Editing a nanobody against a Bacteroidota response regulator

Target, a response regulator from Bacteroidota (possibly one domain of it): MKKIAVLDDDLVVLEILEVALGNLYEVKLFDHPNKLISYLDNELPDLIVMDYLLHEKNGDLISKQIKENPVTNHIPIIMFSASILKPEIIENSKCDAYIAKPFDLAELENTIAHHLQNHS

Starting nanobody (VHH), numbered sequentially along the chain: QVQLQESGGGLVQAGGSLRLSCAASGRTSSLMMVGWFRQAPGKEREFVATIISILDKIYYTDSVKGRFTISRDNAKNTVYLQMNSLKPDDTAVYYCAATEAYYKDPTRPEFYSYWGQGTQVTVSS

Here is the predicted structure of the unmutated complex.
């Protein structure tokens, strides 16, 4: 079963995504970027879904950090945000996809499925 | 939802030009990528060109670079594909495609949620 790591400081969003994705995937939830980074030192998920607005660091910087590390740079990253991001933020994050909030759960599920098809 | 309508296809001699139009209607302000795919008989649908609206960037497949130009008119919610120096190998049904998400790899048809019905382009030798 494919593993999805979800990073969002909004616990309601984490619960919604666990319910929506948990029937198809093993879902690991993180409410702080430091917990995700520590997890990546020990385990590699098949895909990461992360929010842009996080308390101490924005998700674009976390995404860039993961993509610049040779151990984790293969992991697809889907970023989402309630605000429209500037082009340079999206580009510098090196994310594989970006979806605006509020988002259609079906669109998120399709995006996840298509990025997992080529990463077994 | 979003609806896409292609126009401008037809029959043209090799070396000629055509301009395709893709008119978008519905919730078009949410679209982040709009582009063109084509499908020749017996072949898979292939990427031609895309505008990544959120980044204001354009991508082309190698076989059309320098010959095709994608552009947009935001006031009309219309994307154009200007096709110059057409070759018989460009003969295909051309499809407009769009999505409400950004994808770093814009060339995969499975990333596009909205599709037009297609317009035939036939290039005679």
């Amino acid at each position: 079963m494919k593993k999805i790591a979800v990073l969002d400081d909004d616990l309601v969003v984490l619960e919604i995504l666990e319910v929506a994705l948990g029937n198809l995937y093993e879902v690991k939830l993180f409410d702080h970027p430091n917990k995700l980074i520590s997890y990546l030192d020990n385990e590699l998920p098949d895909l990461i879904v992360m929010d842009y607005l996080l308390h101490e660091k924005n998700g674009d910087l976390i995404s860039k950090q993961i993509k610049e590390n040779p151990v984790t740079n293969h992991i697809p990253i889907i970023m989402f945000s309630a605000s429209i991001l500037k082009p340079e933020i999206i580009e510098n994050s090196k994310c594989d996809a970006y979806i605006a909030k509020p988002f259609d759960l079906a669109e998120l599920e399709n995006t996840i499925a298509h990025h997992l098809q080529n990463h077994s | 939802q979003v609806q896409l309508q292609e126009s401008g296809g037809g029959l043209v001699q090799a070396g000629g030009s055509l301009r395709l139009s893709c008119a978008a209607s519905g919730r078009t302000s949410s679209l982040m990528m709009v582009g063109w795919f084509r499908q020749a008989p017996g072949k898979e649908r292939e990427f031609v060109a895309t505008i990544i609206s959120i980044l204001d960037k354009i991508y082309y497949t190698d076989s059309v670079k320098g010959r095709f130009t994608i552009s947009r008119d935001n006031a009309k919610n219309t994307v154009y594909l200007q096709m110059n120096s057409l070759k018989p190998d460009d003969t295909a049904v051309y499809y407009c495609a769009a999505t409400e998400a950004y994808y770093k790899d814009p060339t995969r048809p499975e990333f596009y949620s909205y599709w037009g019905q297609g317009t035939q382009v036939t290039v005679s030798s």

None of these binders was made or assayed; all structures and binding effects are predictions.

1. Leu55→Phe + Tyr102→Trp + Tyr103→Ser + Arg108→Lys. In the binder's CDR2, Leu55 lay against target Pro87, Ile90 and Glu91. In CDR3, Tyr102 covered target Ile90, Ala97 and Tyr98, Tyr103 met target Ala97, Thr111 and His115, and Arg108 grazed target His114, Gln117 and Asn118. Together the edits made predicted binding much weaker than that of the start, which remained the working design. The mutant could not be placed reliably on the target, and no single edit could be blamed.

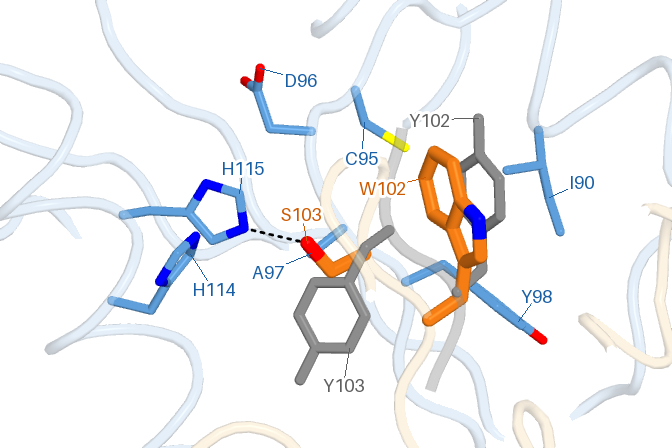
Tyr102→Trp + Tyr103→Ser, with old side chains in gray, new ones in orange, and target residues including Ile90, Tyr98 and His115 in blue. The close-ups each come from a single predicted structure, whose polar contacts are dashed; some don't hold up in repeat predictions, and the text doesn't count them.

2. Ile54→Phe + Lys104→Phe + Arg108→Leu + Glu110→Tyr. Binder Ile54 touched target Ile90, while Lys104 formed a salt bridge with target Asp96 and hydrogen-bonded to the backbone of target Lys94. Binder Glu110 rested on target His114, which Arg108 only brushed. Seemingly, this mutant's predicted affinity was far lower than the working design's, and it was dropped. No dependable pose emerged. Replacing three charged side chains may have cost polar anchoring, though the edits were not separated.

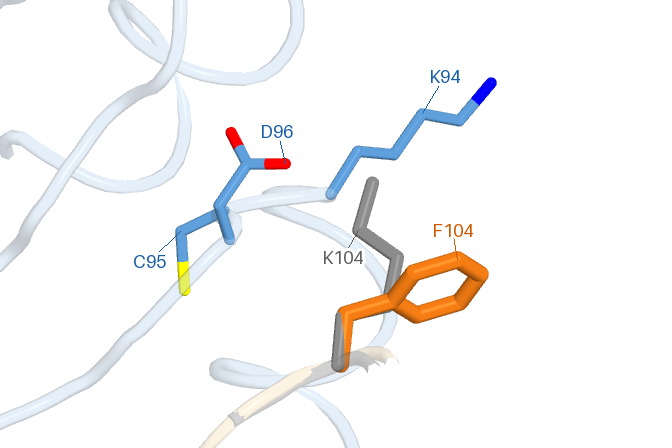
Lys104→Phe, laid onto the earlier design's pose, beside target Lys94, Cys95 and Asp96.

3. Arg108→Gly. This CDR3 arginine made only glancing contact with target His114, Gln117 and Asn118. Bottom line on the edit: poorer predicted binding, so arginine stayed. The mutant's placement was uncertain, and such light contacts hardly explained the loss. Glycine allows a backbone more freedom and may have loosened the loop.

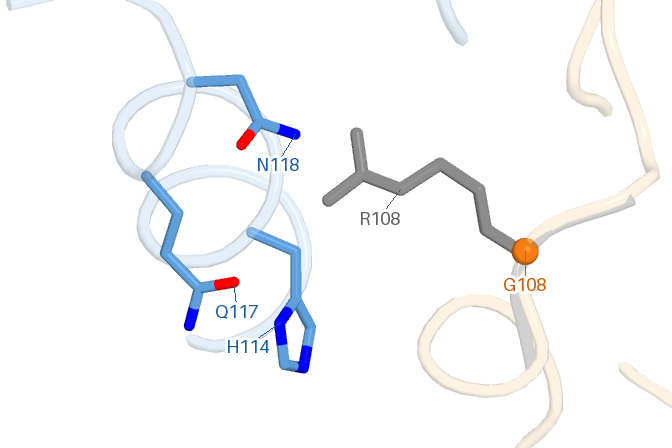
Arg108→Gly, overlaid on the earlier design's pose, with target His114, Gln117 and Asn118.

4. Ala101→Val. The small CDR3 alanine scarcely reached target Tyr98, Ile99 and Glu107. As a result of the edit, computed affinity increased, and this mutant became the working design. Val101 packed against target Ile99 and Glu107. Its two additional methyl groups probably filled space beside the target strand that alanine had left open.

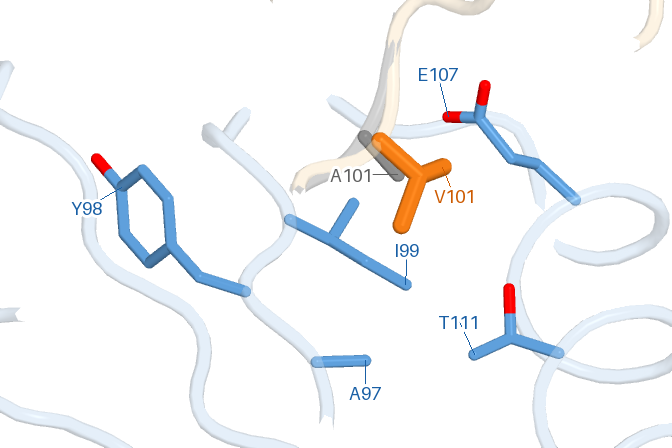
Ala101→Val among target residues including Tyr98, Ile99 and Glu107.

5. Leu55→Asn + Lys57→His + Tyr102→Phe + Glu110→Gln. Binder Leu55 and Tyr102 both leaned on target Ile90, Lys57 formed a salt bridge with target Glu91, and Glu110 contacted target His114. For this mutant, the interface was predicted to bind far worse, and the edits were discarded. No pose was trustworthy. CDR2 had given up both a hydrophobic side chain and a positive charge, a plausible cause, but the CDR3 edits could also have contributed.

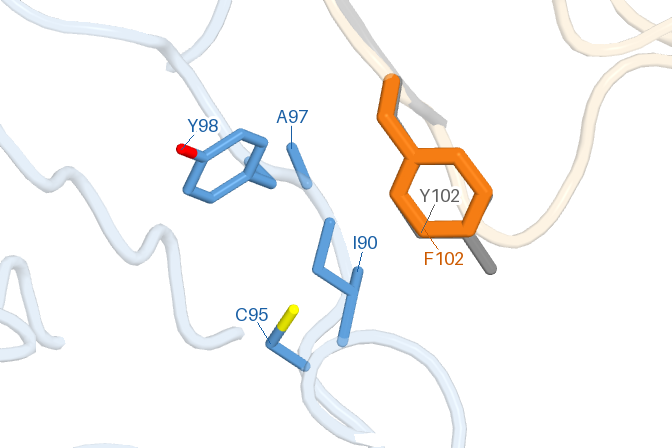
Tyr102→Phe with target Ile90, Cys95, Ala97 and Tyr98.

6. Lys57→Asn. The CDR2 lysine paired its charge with target Glu91. The edit made modelled binding much weaker and was not kept. Asn57 still hydrogen-bonded to that glutamate, but the salt bridge was gone, and binder Ile54 and Leu55 both lost their packing on target Ile90. The long, charged side chain apparently helped hold its hydrophobic neighbours against the target helix.

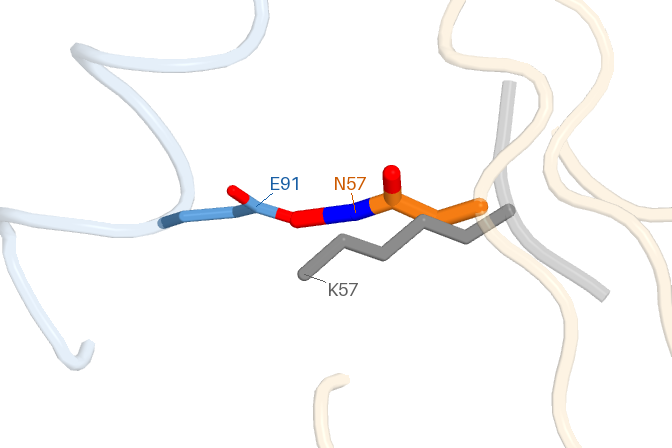
Lys57→Asn next to target Glu91.

7. Tyr103→Trp. The CDR3 tyrosine sat against target Ala97, Thr111 and His115, with a hydrogen bond to the threonine. The mutant's computed affinity appeared far lower than that of the working design, which stood. Trp103 packed on target Thr111, His114 and His115 without that bond, and binder Arg108 gained a hydrogen bond to target Asn118. However, binder Lys104 lost its salt bridge to target Asp96 and its bond to the backbone of target Lys94. The larger ring probably displaced this neighbour, a cost not repaid by ending its proximity to the like-charged target Lys67.

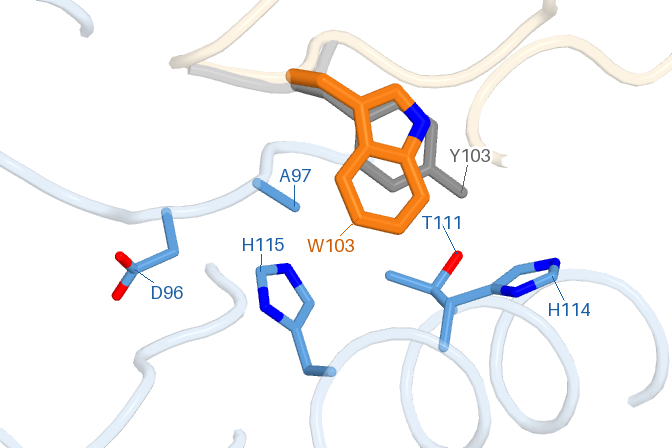
Tyr103→Trp with target residues including Thr111, His114 and His115.

8. Tyr102→Asp. This CDR3 tyrosine packed across target Ile90, Ala97 and Tyr98, and its backbone hydrogen-bonded to that of target Tyr98. The bottom line was much poorer predicted binding, so tyrosine was retained. No convincing bound arrangement was found. A short carboxylate would be expected to cover this largely nonpolar patch poorly and to pay heavily for shedding water there.

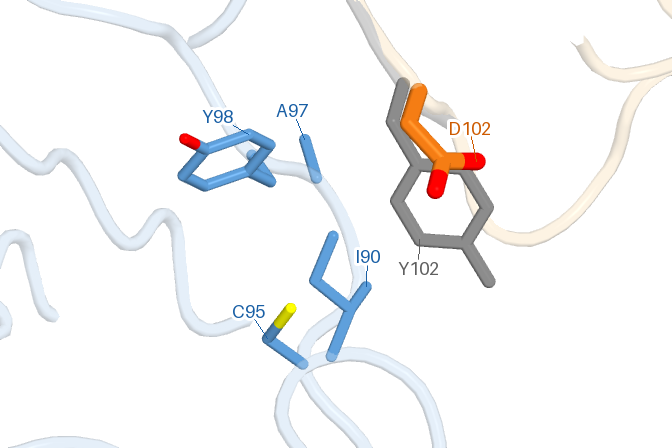
Tyr102→Asp, placed on the earlier design's pose, with target Ile90, Cys95, Ala97 and Tyr98.

9. Leu55→His. The CDR2 leucine nestled against Pro87, Ile90 and Glu91 on a target helix. As a result of the edit, predicted affinity decreased sharply, and leucine stayed. Of those partners, His55 kept only Pro87, while binder Ile54 shifted from target Ile90 to Pro87. A flat, polar ring seemed a poor substitute for an aliphatic side chain on this surface.

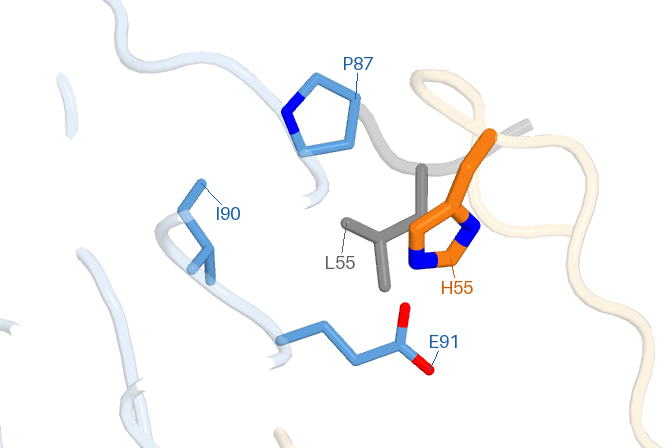
Leu55→His beside target Pro87, Ile90 and Glu91.

10. Ile54→Val + Val101→Ala + Tyr103→Phe + Phe111→Tyr. Binder Ile54 touched target Ile90, Val101 met target Ile99 and Glu107, Tyr103 hydrogen-bonded to target Thr111, and Phe111 lay on target His114. For this mutant, the modelled interface bound far worse, leaving the working design unchanged. Its pose was unresolved. The set undid the earlier gain at binder position 101, shortened a hydrophobic side chain and removed a bonding hydroxyl, so several losses may have added up.

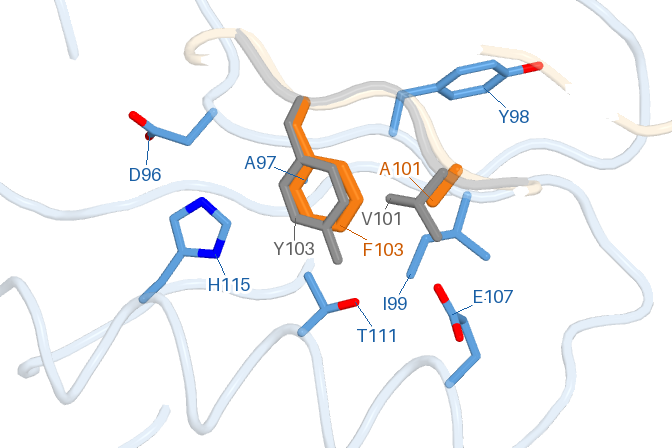
Tyr103→Phe + Val101→Ala with target residues including Ile99, Glu107, Thr111 and His115.

11. Tyr103→His. The binder's tyrosine spanned target Ala97, Thr111 and His115 and hydrogen-bonded to the threonine. The edit made predicted binding stronger, and His103 joined Val101 in the working design. The histidine exchanged the old contacts for a hydrogen bond to target His115, and Met32 in the binder's CDR1 gained packing on target Ala100. Taken with the tryptophan result, this suggested that a compact ring able to hydrogen-bond suited the site better than added bulk.

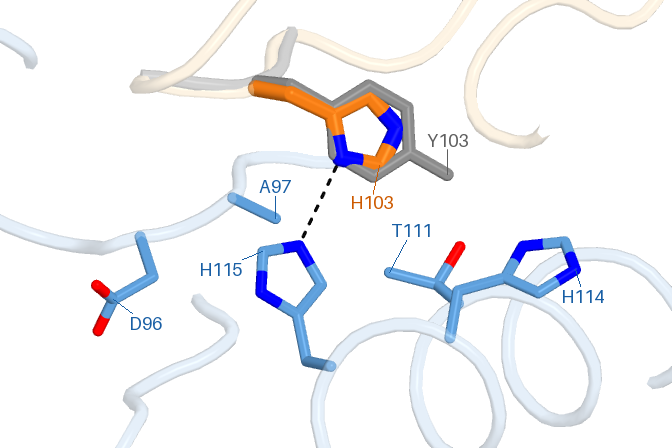
Tyr103→His with target residues including Ala97, Thr111 and His115.

12. Phe111→Leu. The CDR3 phenylalanine rested against target His114 and His115. Compared with the working design, the mutant seemingly had far lower predicted affinity, and it was set aside. Leu111 reached only target His114. Binder Arg108 gained packing on that histidine, but binder Glu110 lost its backbone hydrogen bond to it, and binder Lys104 lost its bond to the backbone of target Lys94. A broad aromatic ring was probably needed to span both histidines and keep the loop seated.

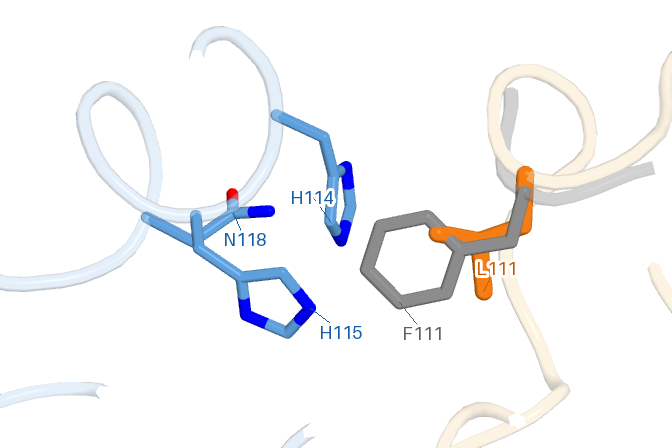
Phe111→Leu near target His114, His115 and Asn118.

13. Leu55→Ile + Tyr102→Val + His103→Pro + Glu110→Asp. Binder Leu55 contacted target Pro87, Ile90 and Glu91, and Tyr102 paired its backbone with target Tyr98. Binder His103 bonded to target His115, and Glu110 lay against target His114. Bottom line on these edits: much poorer computed binding, and none was carried forward. The mutant had no reliable placement. Proline may have distorted the stretch of CDR3 that paired with the target backbone, but its effect could not be told apart from the others.

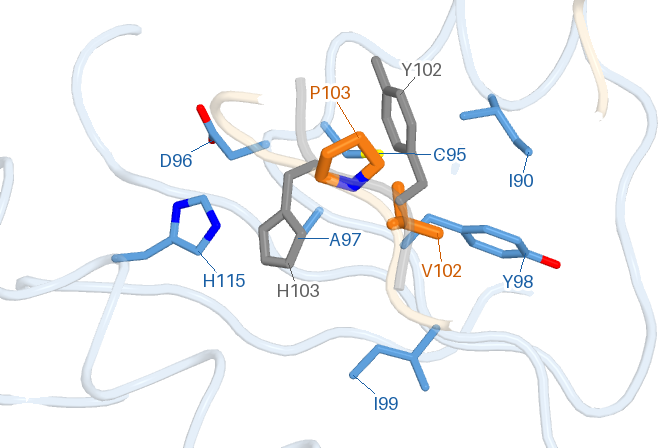
Tyr102→Val + His103→Pro, laid onto the earlier design's pose, with target residues including Ile90, Tyr98 and His115.

14. Ser53→Thr + Val101→Ile + Lys104→Arg + Phe111→Tyr. Ser53 in CDR2 had no lasting target contact. In CDR3, Val101 packed on target Ile99 and Glu107, Lys104 engaged target Lys94 and Asp96 while lying near target Lys67, and Phe111 covered target His114 and His115. As a result of the edits, predicted affinity increased, and all four entered the working design. Thr53 still made no steady contact, and Ile101 kept valine's partners. Arg104 hydrogen-bonded to the backbones of target Glu91 and Cys95 and packed on target Lys94 and Asp96, without the former salt bridge or like-charge encounter. Tyr111 kept both histidines and bonded to target Asn118, which also gained contacts from binder Arg108 and Glu110. The wider hydrogen-bond network likely helped, although no edit could be credited alone.

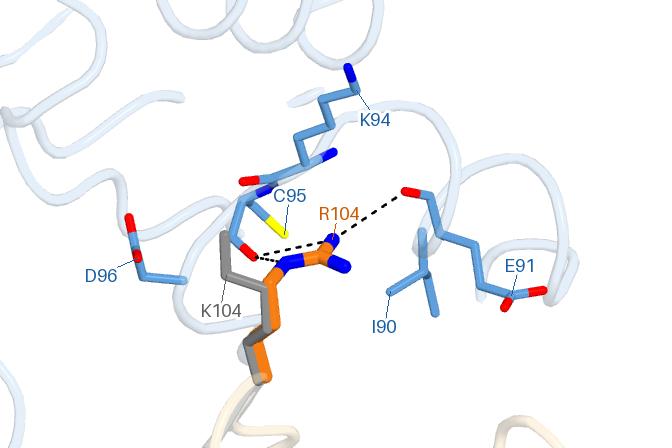
Lys104→Arg with target residues including Glu91, Lys94, Cys95 and Asp96.

15. Tyr102→Lys. The binder's tyrosine still covered target Ile90, Ala97 and Tyr98 and paired with the target backbone. For this mutant, the interface was predicted to bind far worse, so the working design was kept. No credible pose was obtained. As with aspartate, the likely problem was trading an aromatic ring for a charge on a nonpolar patch.

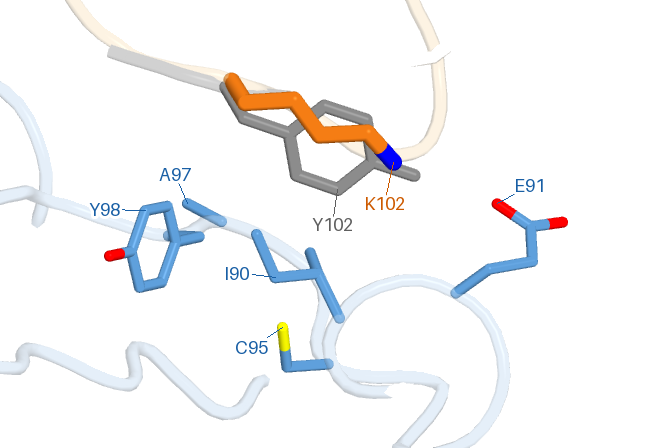
Tyr102→Lys with target residues including Ile90, Ala97 and Tyr98.

The best design overall was mutant 14, predicted to bind far better than the start. It differed from the start by Ser53→Thr + Ala101→Ile + Tyr103→His + Lys104→Arg + Phe111→Tyr, and its interface was modelled with confidence.

Final sequence: QVQLQESGGGLVQAGGSLRLSCAASGRTSSLMMVGWFRQAPGKEREFVATIITILDKIYYTDSVKGRFTISRDNAKNTVYLQMNSLKPDDTAVYYCAATEIYHRDPTRPEYYSYWGQGTQVTVSS

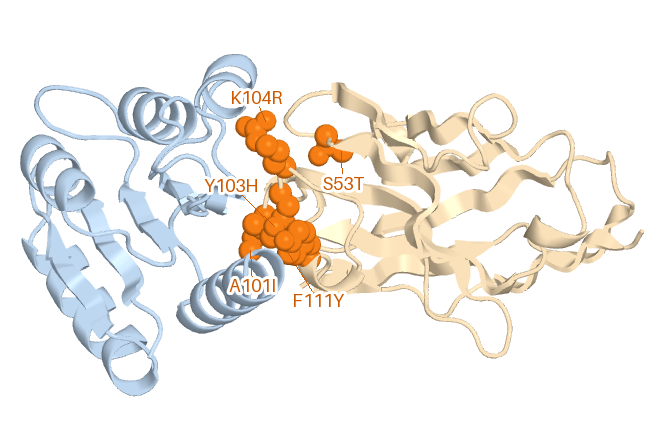
The whole final complex, with the target in pale blue, the binder in pale orange and side chains that differ from the start as orange spheres.

The predictions favored a binder whose CDR3 paired with the target backbone at Asp96 and Tyr98. Along that stretch of the binder, they favored a branched hydrophobic residue at 101 against target Ile99, tyrosine at 102 over the nonpolar patch, and a compact histidine at 103 bonding to target His115. A long, positive hydrogen-bond donor at binder position 104 was present in every improved design.

On one flank, the models favored aliphatic side chains at binder positions 54 and 55 against target Ile90, supported by Lys57 pairing with target Glu91. On the other, they favored an aromatic ring at binder position 111 across target His114 and His115, with nearby polar groups reaching target Asn118. The binder edits to avoid, each predicted to weaken binding on its own, were a charge of either sign at 102, tryptophan at 103, histidine at 55, a short neutral side chain at 57, glycine at 108 and loss of the ring at 111.